Side-chain replacements in a minibinder for a Clostridium 2'-5' RNA ligase family protein

The target is a 2'-5' RNA ligase family protein from Clostridium.

Target sequence: MVVKHITTSEVNEHLKKVLDGIRPFRLTLQEIVKVDNPLGMYLFLDIKQGNKEIKKMNLKLYTGILQIYKPAWLNQETFMPHMTIGNFTSREDLNIAFKDTELIKESFSTIVDKISVEIIDENEDSIIEMEIDLRDE

Starting binder sequence: MRRIFRIFIPFRIVVALPDGREREVSLKLFFPLPDDDDDPPYEREPSISPADDEDLEALQRRFFRR

None of these binders has been made or assayed, so every structure and outcome is a prediction.

The first mutant, F5->L + V14->W + P34->A, scores above the starting design and becomes the template, the design on which further replacements are made. In the binder's first strand, L5 still touches target I119 but trades target V3 and V117 for packing and a backbone hydrogen bond with target M1. Loop residue A34 forms a backbone hydrogen bond with target Y69, plausibly because alanine has the amide hydrogen that proline lacks. W14 only grazes the target. All three are kept, though their individual effects cannot be separated.

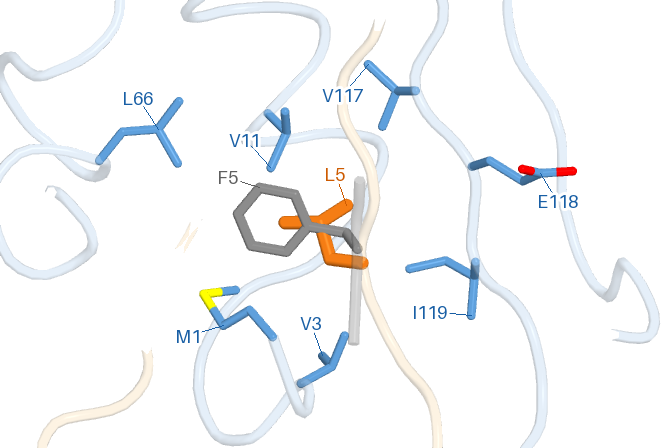
F5->L near target M1, V3 and I119, with the old side chain gray, the new one orange and target residues blue. These views use one predicted model apiece and draw its polar contacts as dashes; the text follows the consensus of the predictions, so the two can differ.

R3->K + R6->Y + P41->R scores about level with the template and is not kept. K3 loses arginine's contacts with target V3 and I127, and R41 gives up proline's packing against target W73. Y6 preserves the backbone hydrogen bond to target E118. The lost loop contacts appear dispensable or are offset elsewhere.

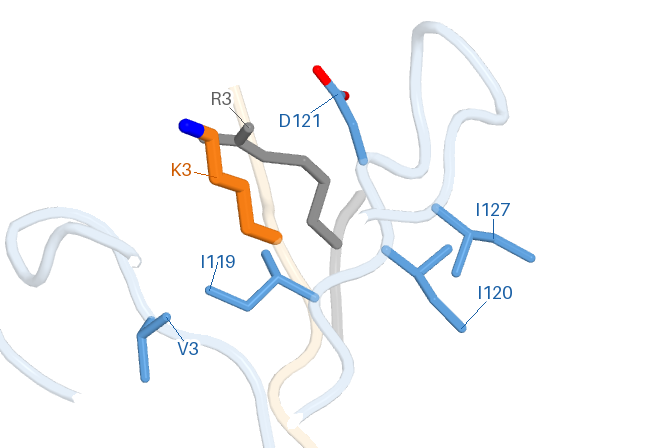
R3->K beside target V3, I119 and I127.

With R2->K + V15->I + Y42->H, the outcome is essentially unchanged, and the template stays. K2 remains near target E122, I15 rests against target F108 as valine does, and H42, like tyrosine, only brushes target L39.

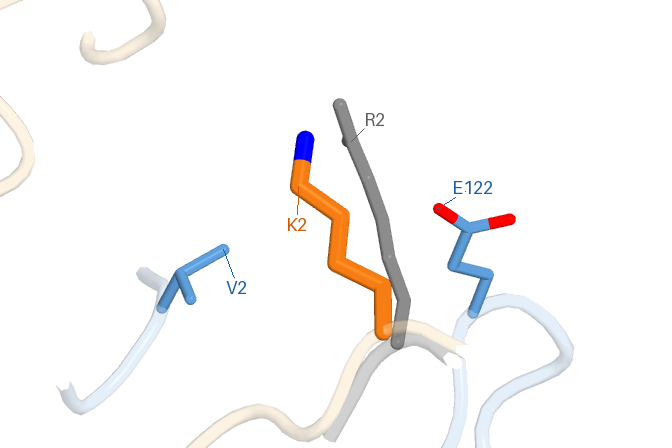
R2->K with target V2 and E122.

The single replacement L33->Q scores on a par with the template. This loop glutamine keeps leucine's contact with target M1 and adds a hydrogen bond to target Y62. The bond may only repay the cost of taking a polar group out of water, and the template is retained.

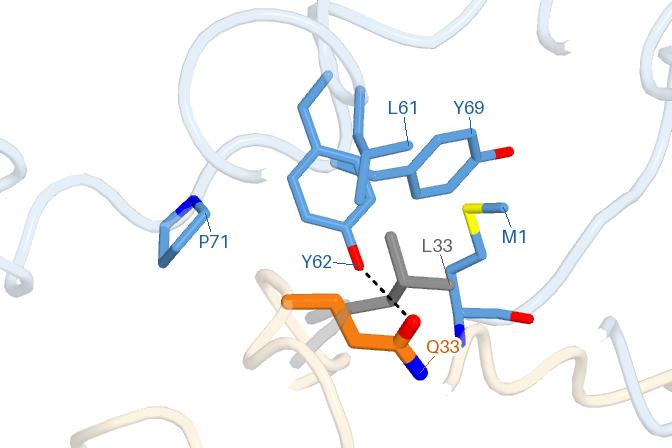
L33->Q near target M1 and Y62.

Next, I4->W + L5->N + F8->S + S47->W scores below the template. W4 loses isoleucine's packing and backbone pairing with target I120, N5 no longer meets target M1, and W47 lacks serine's contact with target P81. S8 keeps its backbone bond but exchanges aromatic packing on target S116 and E118 for a hydrogen bond to the latter. Poorer packing along the first strand is a likely cause.

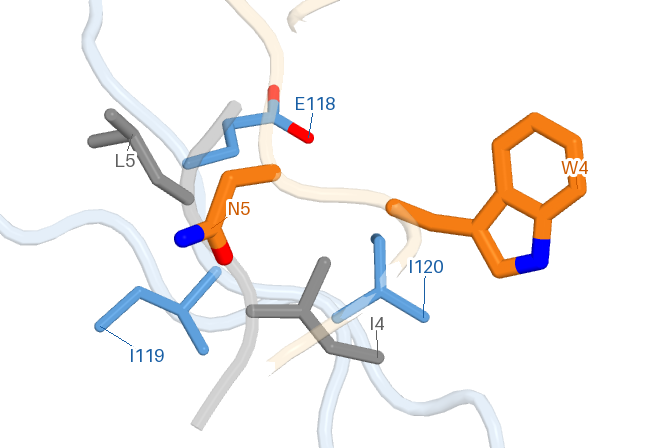
I4->W + L5->N near target E118, I119 and I120, with the old binder overlaid on the new pose.

The mutant R3->F + F8->E + P41->N + L59->F falls below the template. In the binder's helix, F59 reaches beyond target M83 to target L45, I85 and F108. However, F3 loses the backbone bond to target V3, and N41 leaves target W73. E8 gives up the ring's packing and brings a negative charge near target E118, which may repel it.

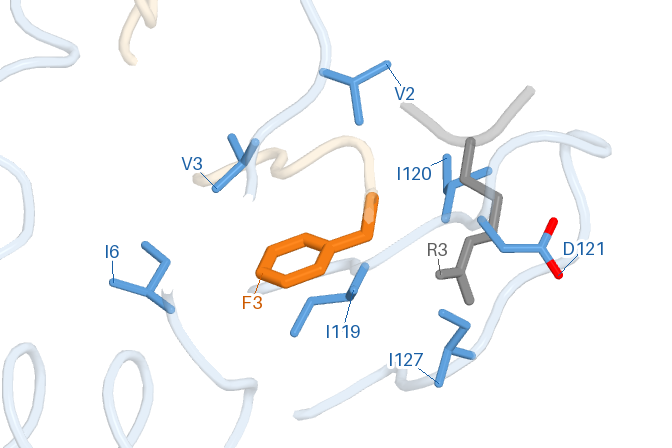
R3->F among target V3, I6 and I119.

F11->W + F31->K + P32->V + P41->F scores far below the template. No reliable complex is predicted, so only the old contacts offer clues. F11 sits against target L27, L29 and T110, where tryptophan may be too large. F31 lies among target M57, N58, L61 and I115, a mostly nonpolar site ill suited to lysine. Removing two prolines that touch target W73 could also loosen the loop.

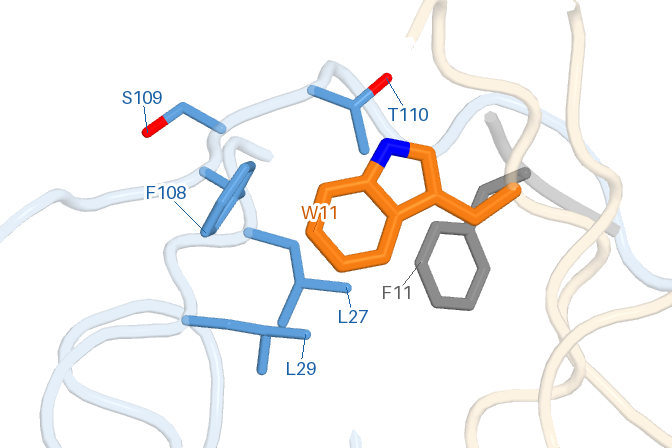
F11->W with target L27, L29 and T110.

For R6->Q + I13->V + S47->T + I48->F, the score is below the template's. Q6 and V13 keep their partners, but T47 loses target P81, and F48, in the third strand, exchanges target H82 for target L29. Binder R12 also loses its hydrogen bond to target T110. The bulkier ring may shift the strands, although no replacement is isolated.

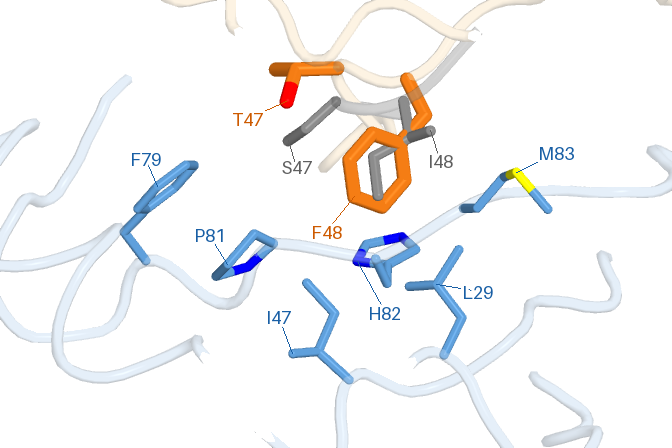
S47->T + I48->F near target L29, P81, H82 and M83.

On its own, E45->Q scores above the template and is carried forward. The loop glutamate scarcely reaches target W73 and H82, whereas glutamine lies against target W73 and makes a backbone hydrogen bond with target M80. Neighboring binder P46 settles onto target F79 and P81. Since the two side chains are similar in size, removing the charge probably lets this acidic loop approach a largely nonpolar surface.

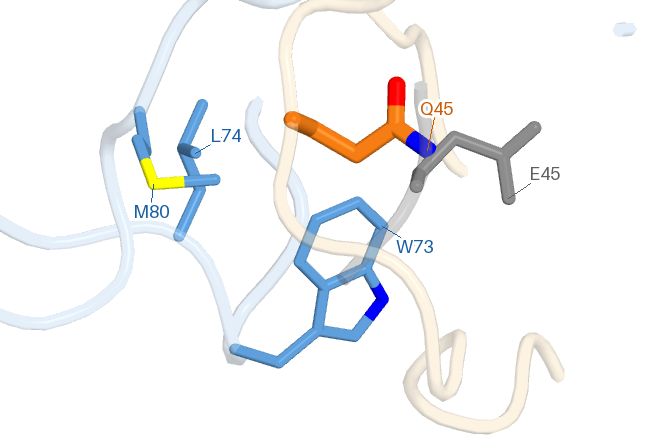
E45->Q near target W73, L74 and M80, with the old binder overlaid on the new pose.

I4->R scores about the same as the new template and is not adopted. Arginine retains the packing and backbone bond with target I120, and swaps contact with target M1 for a salt bridge to target E124. Strand pairing seems to matter more here than a hydrophobic side chain.

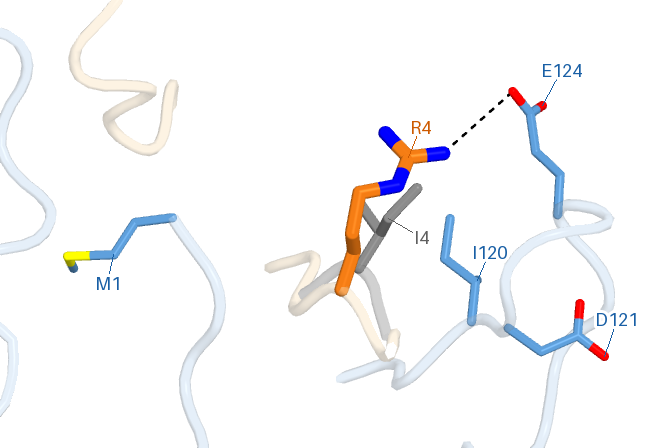
I4->R beside target M1, I120 and E124.

The combination I13->A + V15->L + R62->K + R66->E lands far below the template. L15 still meets target F108, K62 keeps the salt bridge to target E106, and position 66 stays free of the target. A13, however, loses most of isoleucine's contact with target F108. A hydrophobic gap is a reasonable suspect, though the contacts do not fully explain so large a drop.

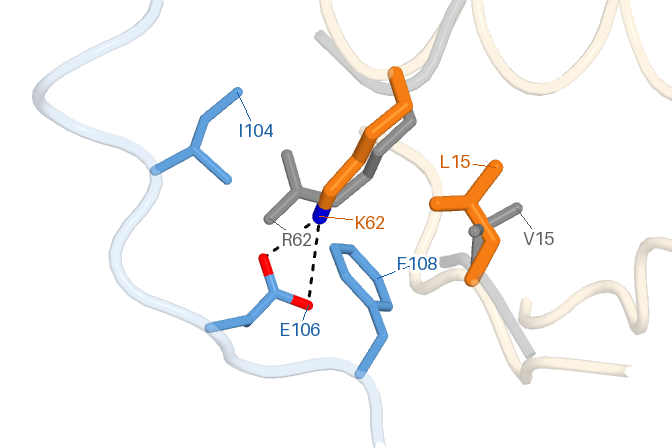
V15->L + R62->K with target I104, E106 and F108.

I4->W + I9->K + E43->Q + R62->V scores far below the template. I9 lies against target M57 and V112, and lysine brings a charge to that nonpolar site while losing the methionine contact. W4 again forfeits pairing with target I120, Q43 loses glutamate's hydrogen bonds to target H82 and T84, and V62 cannot form the salt bridge to target E106. Any of these could contribute.

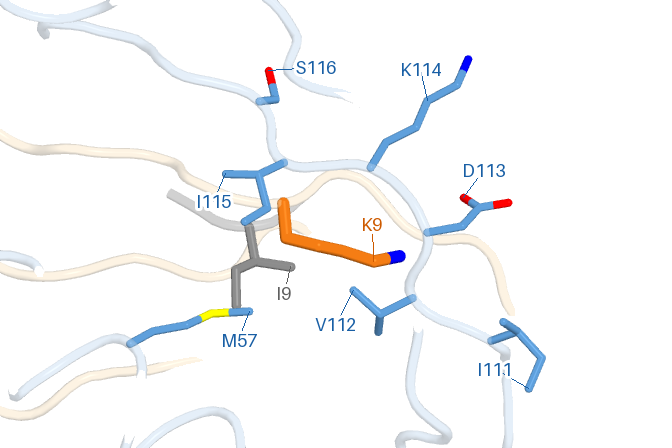
I9->K among target M57, V112, K114 and I115.

With R6->H + L29->V + R62->L, the design scores below the template. H6 keeps its backbone bond but loses the salt bridge to target E118, while L62 trades the one to target E106 for packing on target F108. In the second strand, the shorter V29 no longer reaches target I54. Tyrosine is tolerated at position 6 in an earlier mutant, so suspicion falls more on the other two replacements.

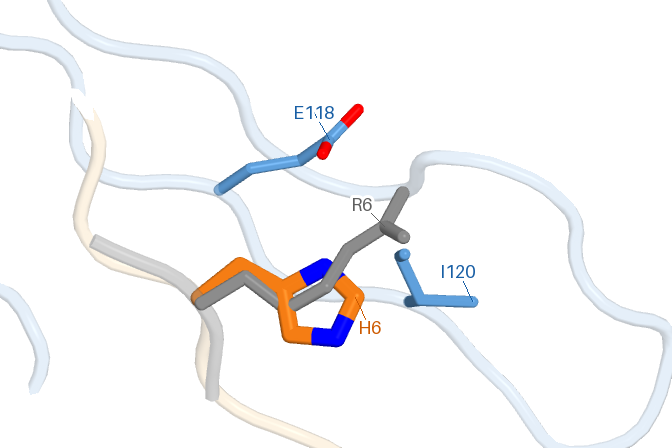
R6->H beside target E118 and I120.

The mutant I9->V + L27->I + D39->A comes in far below the template. V9 still touches target M57 and V112, I27 still touches target M83, and A39 loses only a glancing contact with target W73. Binder Q45 does lose its hold on target W73 and M80, but the contacts at the replaced positions leave the size of the fall unexplained.

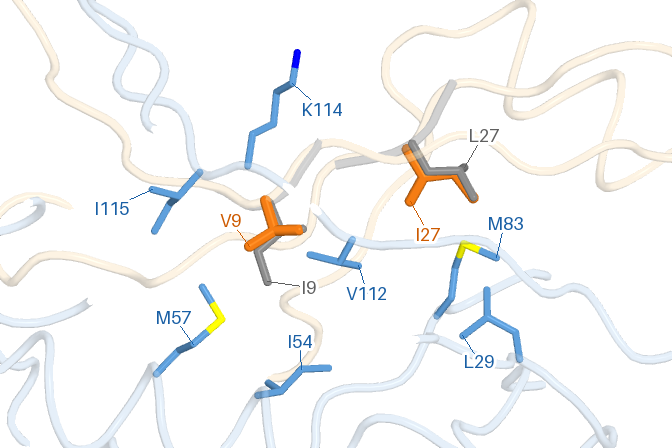
I9->V + L27->I near target M57, M83 and V112.

Taken alone, L5->N scores below the template. Leucine lies against target V3 and I119. Asparagine leaves the valine and hydrogen bonds to target E118, while binder I4 loses its backbone pairing with target I120. The new polar contacts apparently do not make up for a hydrophobic side chain that holds the strand in place.

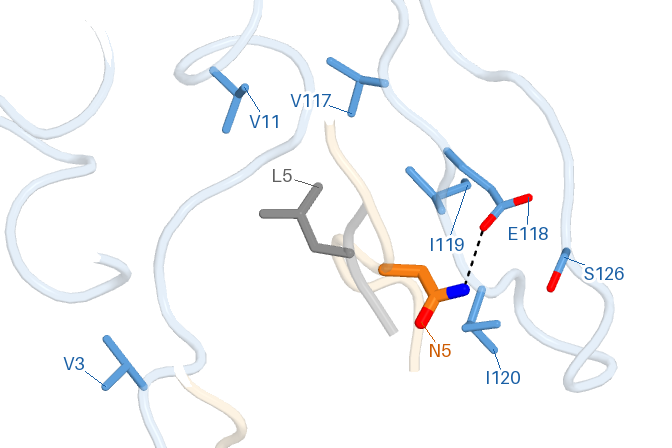
L5->N among target V3, E118, I119 and I120.

L33->Q + D37->A + S47->V + R65->G scores above the template, and all four replacements are kept. Q33 exchanges target Y69 for target Y62, and loop residue A37 meets target W73, where aspartate has no stable contact. V47 only skims target H82 and T84, and position 65 remains unengaged. Since L33->Q alone is neutral on an earlier template, the gain may involve the others, perhaps the removal of another negative charge near target W73.

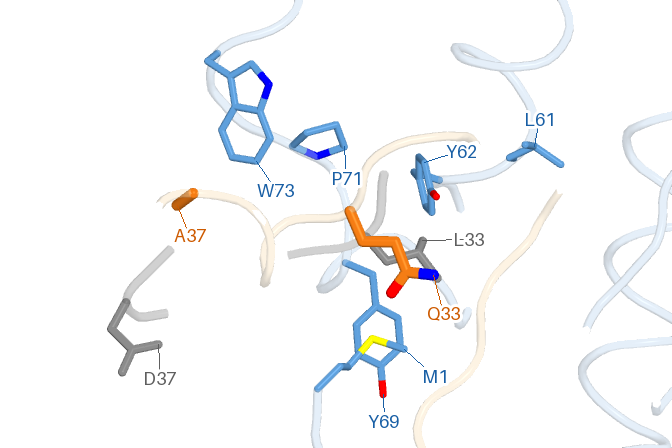
L33->Q + D37->A with target M1, Y62, Y69 and W73.

This last mutant is the best design overall and scores far above the start. It carries F5->L + V14->W + L33->Q + P34->A + D37->A + E45->Q + S47->V + R65->G.

Final binder sequence: MRRILRIFIPFRIWVALPDGREREVSLKLFFPQADDADDPPYERQPVISPADDEDLEALQRRFFGR

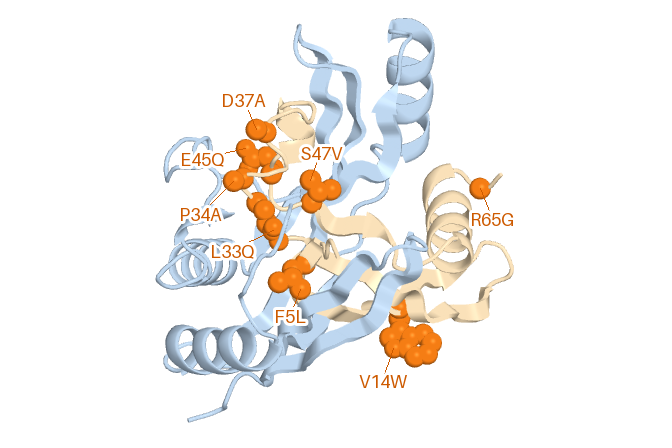
The final complex, with the target pale blue, the binder pale orange and side chains that differ from the start as orange spheres.

The predictions favor a binder that pairs its backbone with the target's strands, through binder positions 4, 6 and 8 against target I120, E118 and S116, and position 48 against target H82. Hydrophobic side chains fill the surrounding surface: aliphatic ones at binder positions 5, 9, 13, 27, 29 and 48, and phenylalanines at 8, 11, 31, 63 and 64. Basic residues at 6, 28 and 62 meet target E118 and E106. In the long binder loop, the predictions favor neutral glutamine at 45 and, less certainly, alanine at 34 and 37.

They disfavor asparagine at binder position 5 most directly. On the weaker evidence of combined replacements, they also argue against charges at 8, 9 or 31, tryptophan at 4 or 11, and smaller side chains at 9, 13 or 29.